# A nanobody interface on an FHA domain from Atopobiaceae

## The target surface

The surface covered by the nanobody was made up of several loops and their adjoining strands, with exposed leucines and a proline set among polar and charged side chains. It belonged to an FHA domain-containing protein from Atopobiaceae, of which the sequence used may represent a single domain. All structures and outcomes described here were computational predictions, and none was measured in the laboratory.

Target sequence: MLIDRQSGRTYTASAPRTVIGRERTPGGVVLHDPNVSRSHAELSHDGQGWRIRDLNSTNGTLVNDVDVDECPLRDGDLITLGLTNLEFREN

Starting nanobody sequence: QVQLVESGGGLVQPGGSLRLSCAASGFTVSNHILAWFRQAPGKEREGVSWLSGGSGTTTYVDSVKDRFTISRHNANNTVYLQMNMLKPEDTAIYYCAARVRLLEGGIIIYKIYWGQGTQVTVSS

A model of the two together, with the target as the first chain:
């Protein structure tokens, strides 16, 4: 689950893969932030845990304030895309 | 220390104009993502206008397009929001925001900073 830290709005990530971006995709998360790329980042579940991967975004994908290509996610991690802050929550 | 300080809010009649200022310190406003958000009573904070870091492309929500103009002035390190043809529905607290690149402990990080907000009230 992703929680927008500014609005409190929540989003559900679907296994095995969820795309986050400005553009609507099947099962994806849509953000209304013009500094977010159309297909910005991808959440995936490998059976052991969630990972996030940057999809060659214009402004990068930040996990706990650091730019990443791909990394595992833990409960409470902060994801930043454009000017959008999302808290990652397991279960 | 990164800081954003808004000013220029106030009470104005419908159809009037205001210019909001956001004085930045601890970073330069050039090449950073800059934005104005607003929060009306009982509503979620919403983005109003954005200025991209690289190209300087401006973007606006439809409800303020052609009435509001975001700009930055590098020499005084300030972000502006010119608000024209104001309507009662523009009444809100307006917040300046920036996504700032910092060097912290030898590591490059990016953080979003917010100002304290400035009240804009549009009422006859």
């Amino acid at each position: 689950m992703l929680i927008d830290r500014q609005s409190g709005r929540t989003y559900t990530a679907s296994a095995p893969r969820t795309v986050i971006g400005r553009e609507r995709t099947p099962g994806g998360v849509v953000l209304h932030d013009p500094n977010v790329s159309r297909s910005h980042a991808e959440l995936s579940h490998d059976g052991q845990g969630w990972r996030i991967r940057d999809l060659n975004s214009t402004n990068g994908t930040l996990v706990n304030d650091v730019d990443v290509d791909e990394c595992p996610l833990r409960d409470g991690d902060l994801i930043t895309l454009g000017l959008t802050n999302l808290e990652f929550r397991e279960n | 220390q990164v800081q954003l300080v808004e000013s220029g809010g106030g009470l104005v009649q419908p159809g009037g104009s205001l210019r909001l200022s956001c004085a930045a310190s601890g970073f330069t406003v050039s090449n950073h993502i800059l934005a104005w958000f607003r929060q009306a009573p009982g509503k979620e904070r919403e983005g109003v206008s954005w200025l991209s870091g690289g190209s300087g492309t401006t973007t606006y929500v439809d409800s303020v397009k052609d009435r509001f103009t975001i700009s930055r002035h590098n020499a005084n390190n300030t972000v502006y929001l010119q608000m024209n043809m104001l309507k009662p529905e523009d009444t809100a607290i307006y917040y300046c925001a920036a996504r700032v690149r910092l060097l912290e402990g030898g590591i490059i990080i990016y953080k979003i900073y917010w100002g304290q907000g400035t009240q804009v009230t549009v009422s006859s």

Residues were numbered sequentially along each chain, without an antibody numbering scheme. In the starting model, the binder's CDR1 met target Asn35, Asn59 and Leu83, while CDR2 lay against target Pro34. CDR3 ran past target Asn59, Leu62, Asp65, Thr80, Gly82 and Leu83. In the framework, binder Glu44 touched target Ser7 and formed a salt bridge with Arg9, and binder Trp114 rested on target Gln6.

Every edit was made in the binder. Each variant was compared with its parent, the best design up to that point, and its edits were carried forward only if it ranked higher.

## CDR1 and the patch around target Leu83

Ile33Ala with Glu104Arg was predicted to be strongly unfavorable for binding. Ile33 in CDR1 had rested against target Asn35, Asn59 and Leu83, whereas Glu104 in CDR3 had no lasting partner. The variant could not be placed reliably on the target. Alanine probably left the patch uncovered, although the accompanying charge reversal may also have contributed.

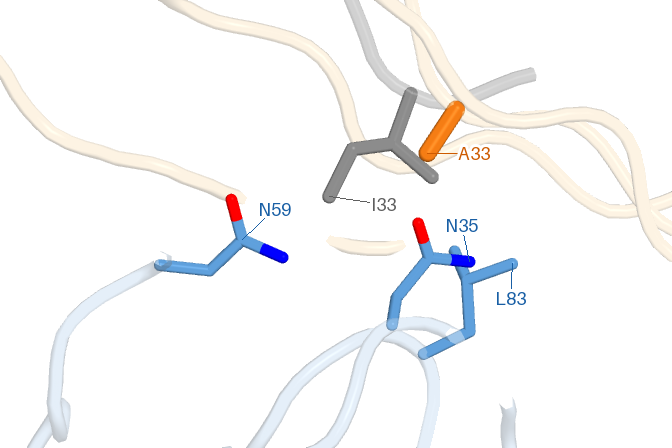
Ile33Ala beside target Asn35, Asn59 and Leu83, with the old side chain in gray, the new one in orange and target residues in blue. Each close-up shows one of several predicted models, with close polar atoms joined by dashes; the discussion ignores those that don't recur across predictions.

After Ile33Ser and Thr59Trp, predicted binding was greatly reduced, and again no dependable complex emerged. Serine offered little nonpolar surface to replace isoleucine, and tryptophan added considerable bulk where CDR2 Thr59 had touched target Pro34. Either could have been responsible.

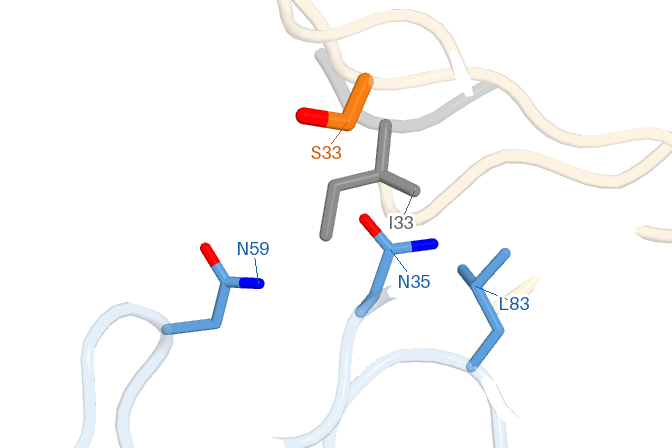
Ile33Ser with target Asn35, Asn59 and Leu83.

In silico, Ser30Glu, Ile33Met and Lys111Arg together raised the expected affinity. Met33 kept the isoleucine's contacts and also reached target Gly82, as a longer, flexible nonpolar chain might. In CDR3, Lys111 had merely lain against target Asp65, whereas Arg111 formed a salt bridge with it. Position 30 in CDR1 had no persistent contact in either form. The gain could not be assigned to one edit, and all three entered the new parent.

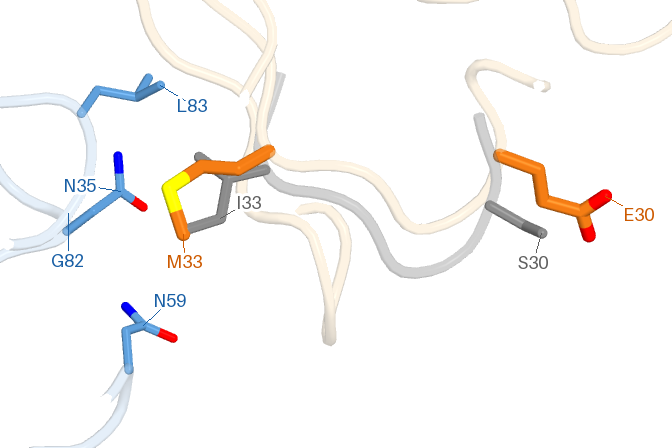
Ile33Met and Ser30Glu, shown with target Asn35, Asn59, Gly82 and Leu83.

## CDR3 along target Leu62 and Asp65

The Tyr110Val and Ile112Met variant looked like a large step backward in the predictions. In the parent, Tyr110 touched target Leu62 and shared a backbone-to-backbone hydrogen bond with Asp65, while Ile112 covered target Thr80 and Leu83. With both replaced, the binding mode became uncertain. Each new residue was hydrophobic, suggesting that nonpolar character alone was insufficient along this stretch.

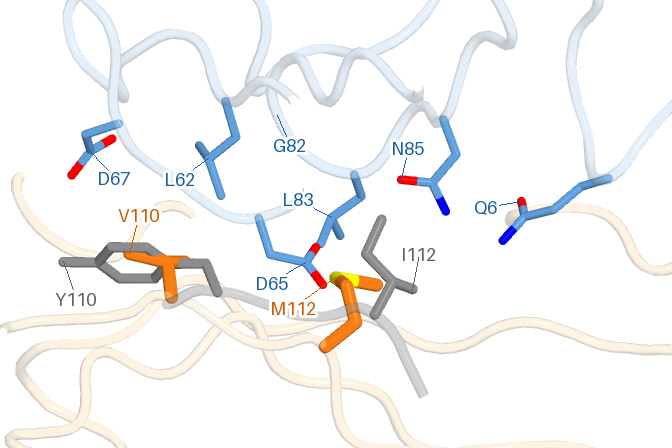
Ile112Met and Tyr110Val, with target residues including Leu62, Asp65 and Leu83.

Modelled binding with Arg99Asn and Tyr110Leu worsened sharply, leaving no trustworthy arrangement of the two proteins. Arg99 had hydrogen-bonded to the backbone of target Asn59 and Gly82, which the much shorter asparagine was unlikely to reach. The simultaneous change next to target Leu62 prevented a firm attribution.

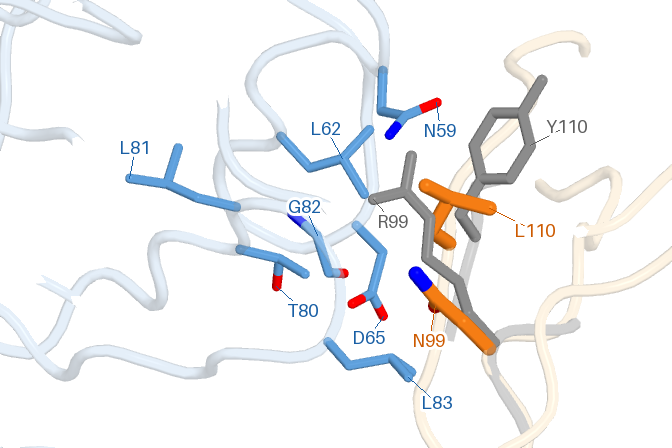
Arg99Asn and Tyr110Leu laid onto the earlier design's pose, near target Asn59, Leu62, Asp65 and Gly82.

Ile109Phe alone was computed to be highly unfavorable for binding. Ile109 had lain against target Asp65, and phenylalanine preserved that contact while extending to Val66. The contacts therefore did not explain the result, and touching more of the target was evidently no guarantee of a better design.

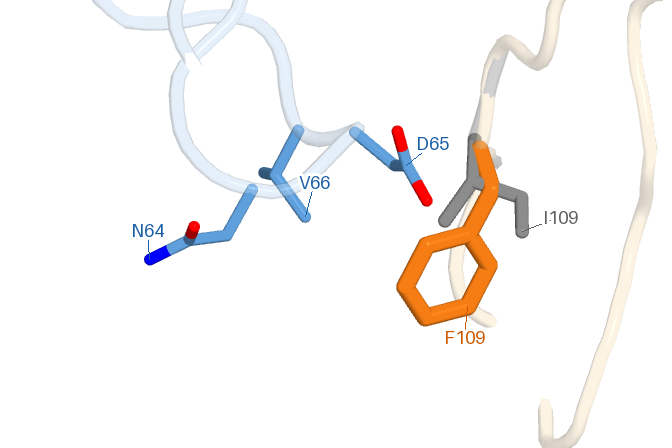
Ile109Phe beside target Asn64, Asp65 and Val66.

Following Arg99Lys, Ile109Arg and Arg111His, predicted binding fell steeply, and the complex was no longer well defined. These edits altered the hydrogen-bond donor to target Asn59 and Gly82 along with both side chains resting at Asp65. Histidine, shorter and mostly uncharged at neutral pH, was a poor candidate to maintain the salt bridge, and a new arginine at 109 did not rescue the combination.

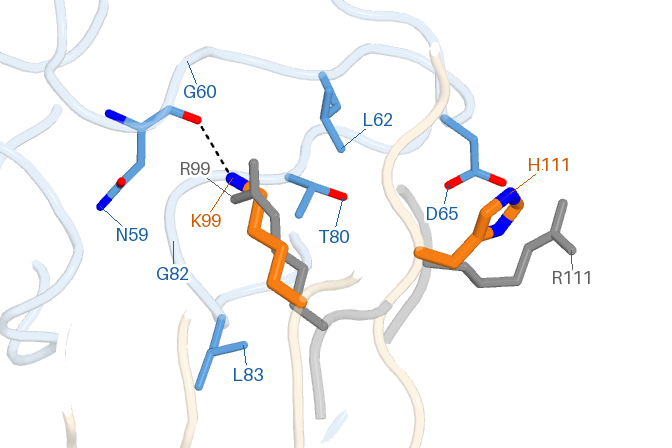
Arg99Lys and Arg111His, with target residues including Asn59, Asp65 and Gly82.

## The margin of target Leu83

According to the calculations, Ala98Trp should lower affinity substantially. Ala98, at the base of CDR3, had only grazed target Leu83, and tryptophan made no sustained contact with the target at all. The large ring may have disturbed the seating of the loop while adding nothing to the interface.

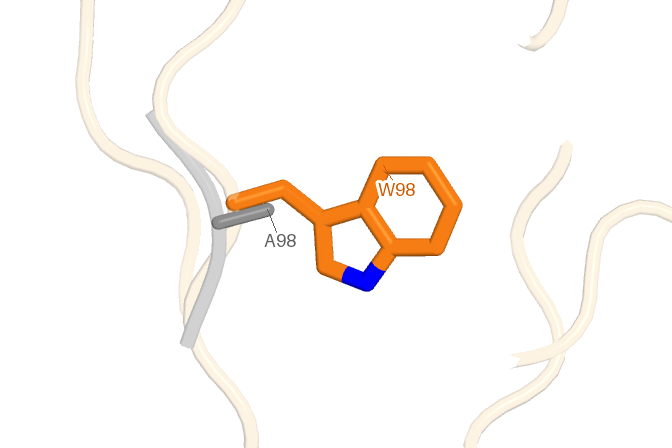
Ala98Trp, with no target residue close enough to be drawn.

The variant carrying Ala35Asn and Ala98Tyr also appeared to be a major setback for predicted binding. Both binder alanines, in CDR1 and CDR3 respectively, had been at the very edge of contact with target Leu83, and their replacement left the nanobody without a reliable placement. The result was consistent with limited room at 98, but the effect of position 35 was not isolated.

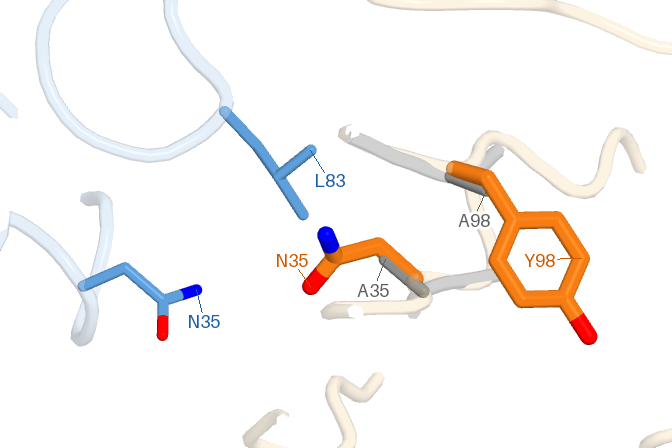
Ala35Asn and Ala98Tyr laid onto the earlier design's pose, near target Asn35 and Leu83.

## Target Pro34 and the central contacts

Predicted binding improved with Ser52Val. Ser52 in CDR2 had only brushed target Asn35, whereas valine settled against Pro34, whose nonpolar ring suits a small hydrophobic partner. Further contacts appeared elsewhere: the backbone of binder Gly53 hydrogen-bonded to target Asn35, and binder Arg99 came against target Leu62. The edit thus seemed to adjust the fit beyond its own position, and it was carried forward.

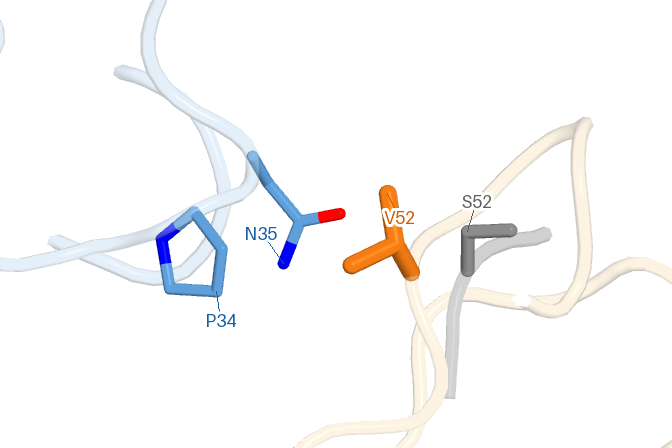
Ser52Val next to target Pro34 and Asn35.

Met33Gln was predicted to be very unfavorable for binding. Methionine had spanned target Asn35, Asn59, Gly82 and Leu83, but with glutamine no convincing complex formed. Because the two side chains are similar in length, polarity was the likely cause. Together with the alanine and serine variants, this suggested that the patch needed a sizeable hydrophobic residue despite its asparagines.

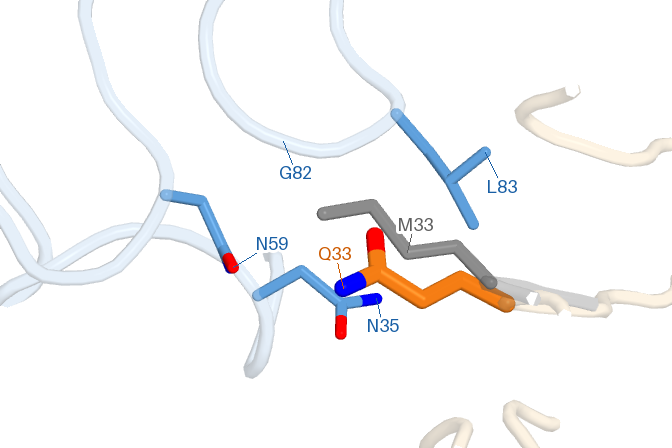
Met33Gln among target Asn35, Asn59, Gly82 and Leu83.

With Ile112Met as the only edit, modelled binding was severely reduced. The isoleucine's fit against target Thr80 and Leu83 gave way to an unresolved binding mode. Its compact, β-branched shape may have filled this site and steadied CDR3 in a way methionine could not. This edit might also have been enough to account for the earlier result with Tyr110Val.

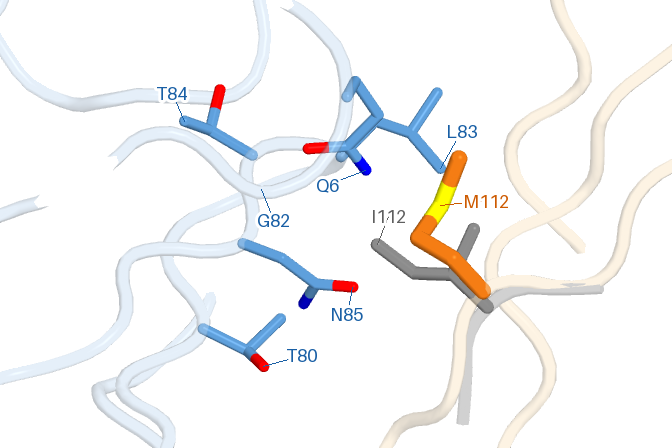
Ile112Met laid onto the earlier design's pose, with target residues including Thr80, Leu83 and Thr84.

In silico, Arg99Lys on its own weakened the expected affinity considerably. The parent's arginine bonded to the backbone of target Asn59 and Gly82 and leaned on Leu62, while the lysine variant could not be positioned with confidence. Since the charge was conserved, the requirement was probably for arginine's reach and its flat guanidinium group, which can donate hydrogen bonds in several directions. Asparagine had lacked these features too.

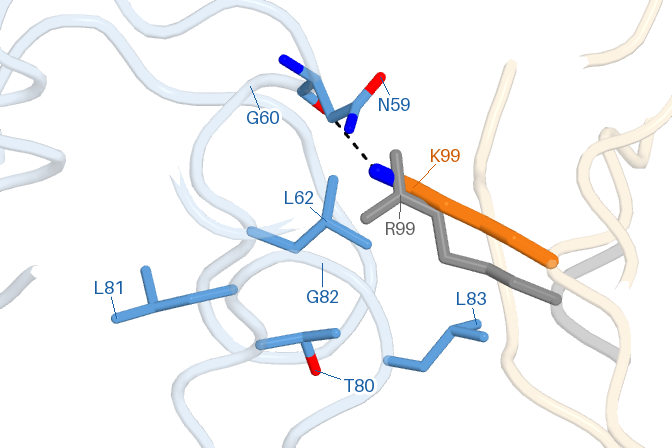
Arg99Lys facing target Asn59, Leu62 and Gly82.

The combination of Trp50Tyr, Ile109Leu and Ile112Ser looked far poorer than the parent in the predictions and yielded no credible pose. It reduced the CDR2 ring lying on target Pro34, reshaped the side chain at Asp65 and removed the hydrophobic cover from Thr80 and Leu83. The known sensitivity of position 112 made serine a plausible cause, without clearing the other two edits.

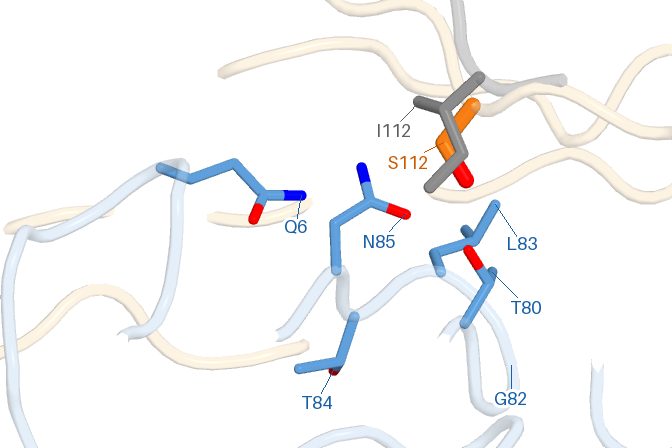
Ile112Ser, with target residues including Thr80, Leu83 and Thr84.

## CDR2 and the edge at target Asp65

Computed binding worsened with Val52Ser, Thr57Ile and Arg111Lys, though the loss was more moderate. Serine gave up the contact with target Pro34, and the Gly53 hydrogen bond to Asn35 and the Arg99 contact with Leu62 disappeared, mirroring the gains from Ser52Val. Lysine still touched target Asp65 but formed no salt bridge. Position 57 in CDR2 had no regular partner before or after. The two reversions offered the likeliest explanation, although their shares could not be separated.

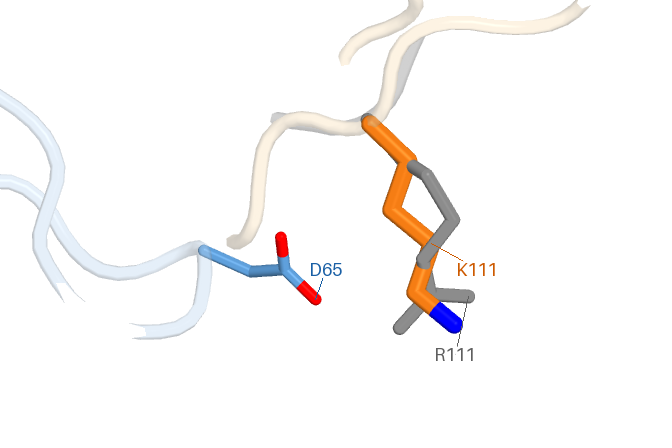
Arg111Lys beside target Asp65.

Tyr110Ser was predicted to be roughly neutral for binding, and the parent was retained. Serine kept both the contact with target Leu62 and the main-chain hydrogen bond to Asp65. The aromatic ring therefore appeared dispensable, with the backbone probably doing much of the work. This also cautioned against blaming position 110 for the earlier valine and leucine results, each of which had involved a second edit.

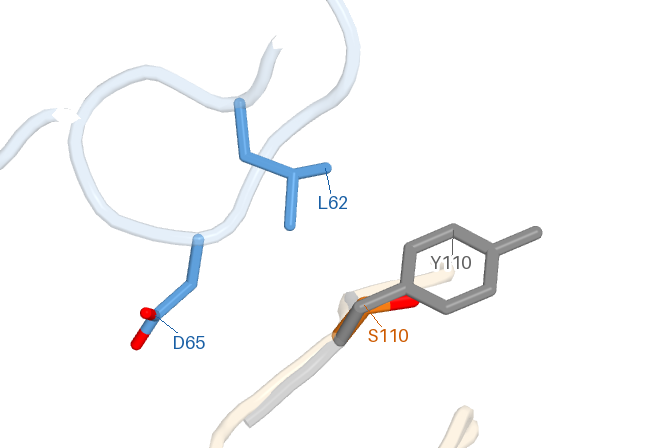
Tyr110Ser with target Leu62 and Asp65.

After Thr59Val and Tyr110His, predicted binding to the target improved, and both edits were kept. Binder Val59 touched target Pro34 as threonine had, with a methyl group in place of the hydroxyl, which may have suited the proline ring better. His110 preserved the Leu62 contact and the backbone bond to Asp65. As the partners of both positions were unchanged, the contacts did not reveal which edit produced the gain.

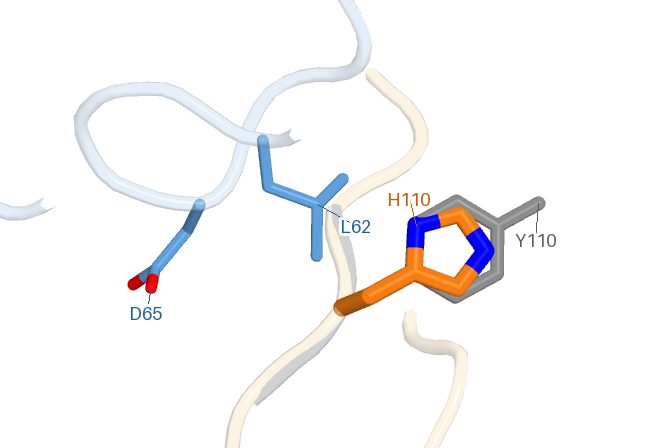
Tyr110His with target Leu62 and Asp65.

## The resulting interface

This last variant was the best overall. It carried Ser30Glu, Ile33Met, Ser52Val, Thr59Val, Tyr110His and Lys111Arg, ranked far above the starting nanobody, and had a confidently predicted interface.

Final nanobody sequence: QVQLVESGGGLVQPGGSLRLSCAASGFTVENHMLAWFRQAPGKEREGVSWLVGGSGTTVYVDSVKDRFTISRHNANNTVYLQMNMLKPEDTAIYYCAARVRLLEGGIIIHRIYWGQGTQVTVSS

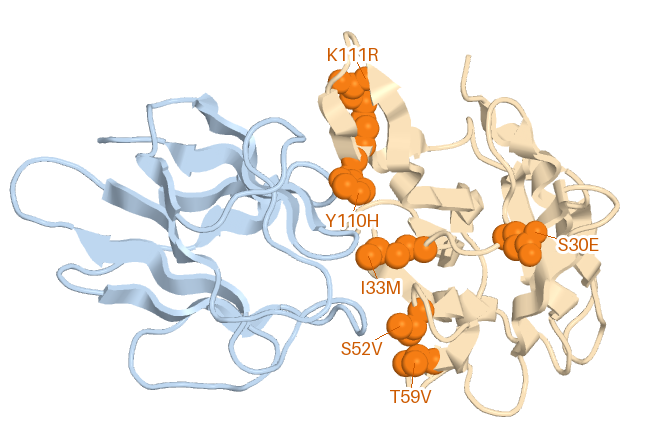
The whole final complex, with the target in pale blue, the binder in pale orange and side chains that differ from the start as orange spheres.

## What the target wants from a binder

The predictions favored a core built on binder positions 33, 99 and 112. Position 33 needed a substantial nonpolar side chain, methionine or isoleucine, over target Asn35, Asn59 and Leu83. Position 99 called for arginine to bond to the backbone of target Asn59 and Gly82, and position 112 for isoleucine against target Thr80, Leu83 and Thr84.

Around that core, the models favored hydrophobic cover for target Pro34 from binder Trp50, Val52 and Val59, with the clearest evidence for Val52. Target Asp65 was best served by isoleucine at 109, a backbone hydrogen bond from 110 and a salt bridge from Arg111, although the arginine was never tested alone. Position 110 accommodated tyrosine, serine or histidine. The framework contacts of Glu44 and Trp114 persisted but were not probed.

The predictions argued against small or polar residues at 33 and large aromatic rings at 98 or 109. They also disfavored lysine at 99 and methionine at 112, which seemed conservative but were each enough to cost the modelled complex its defined pose.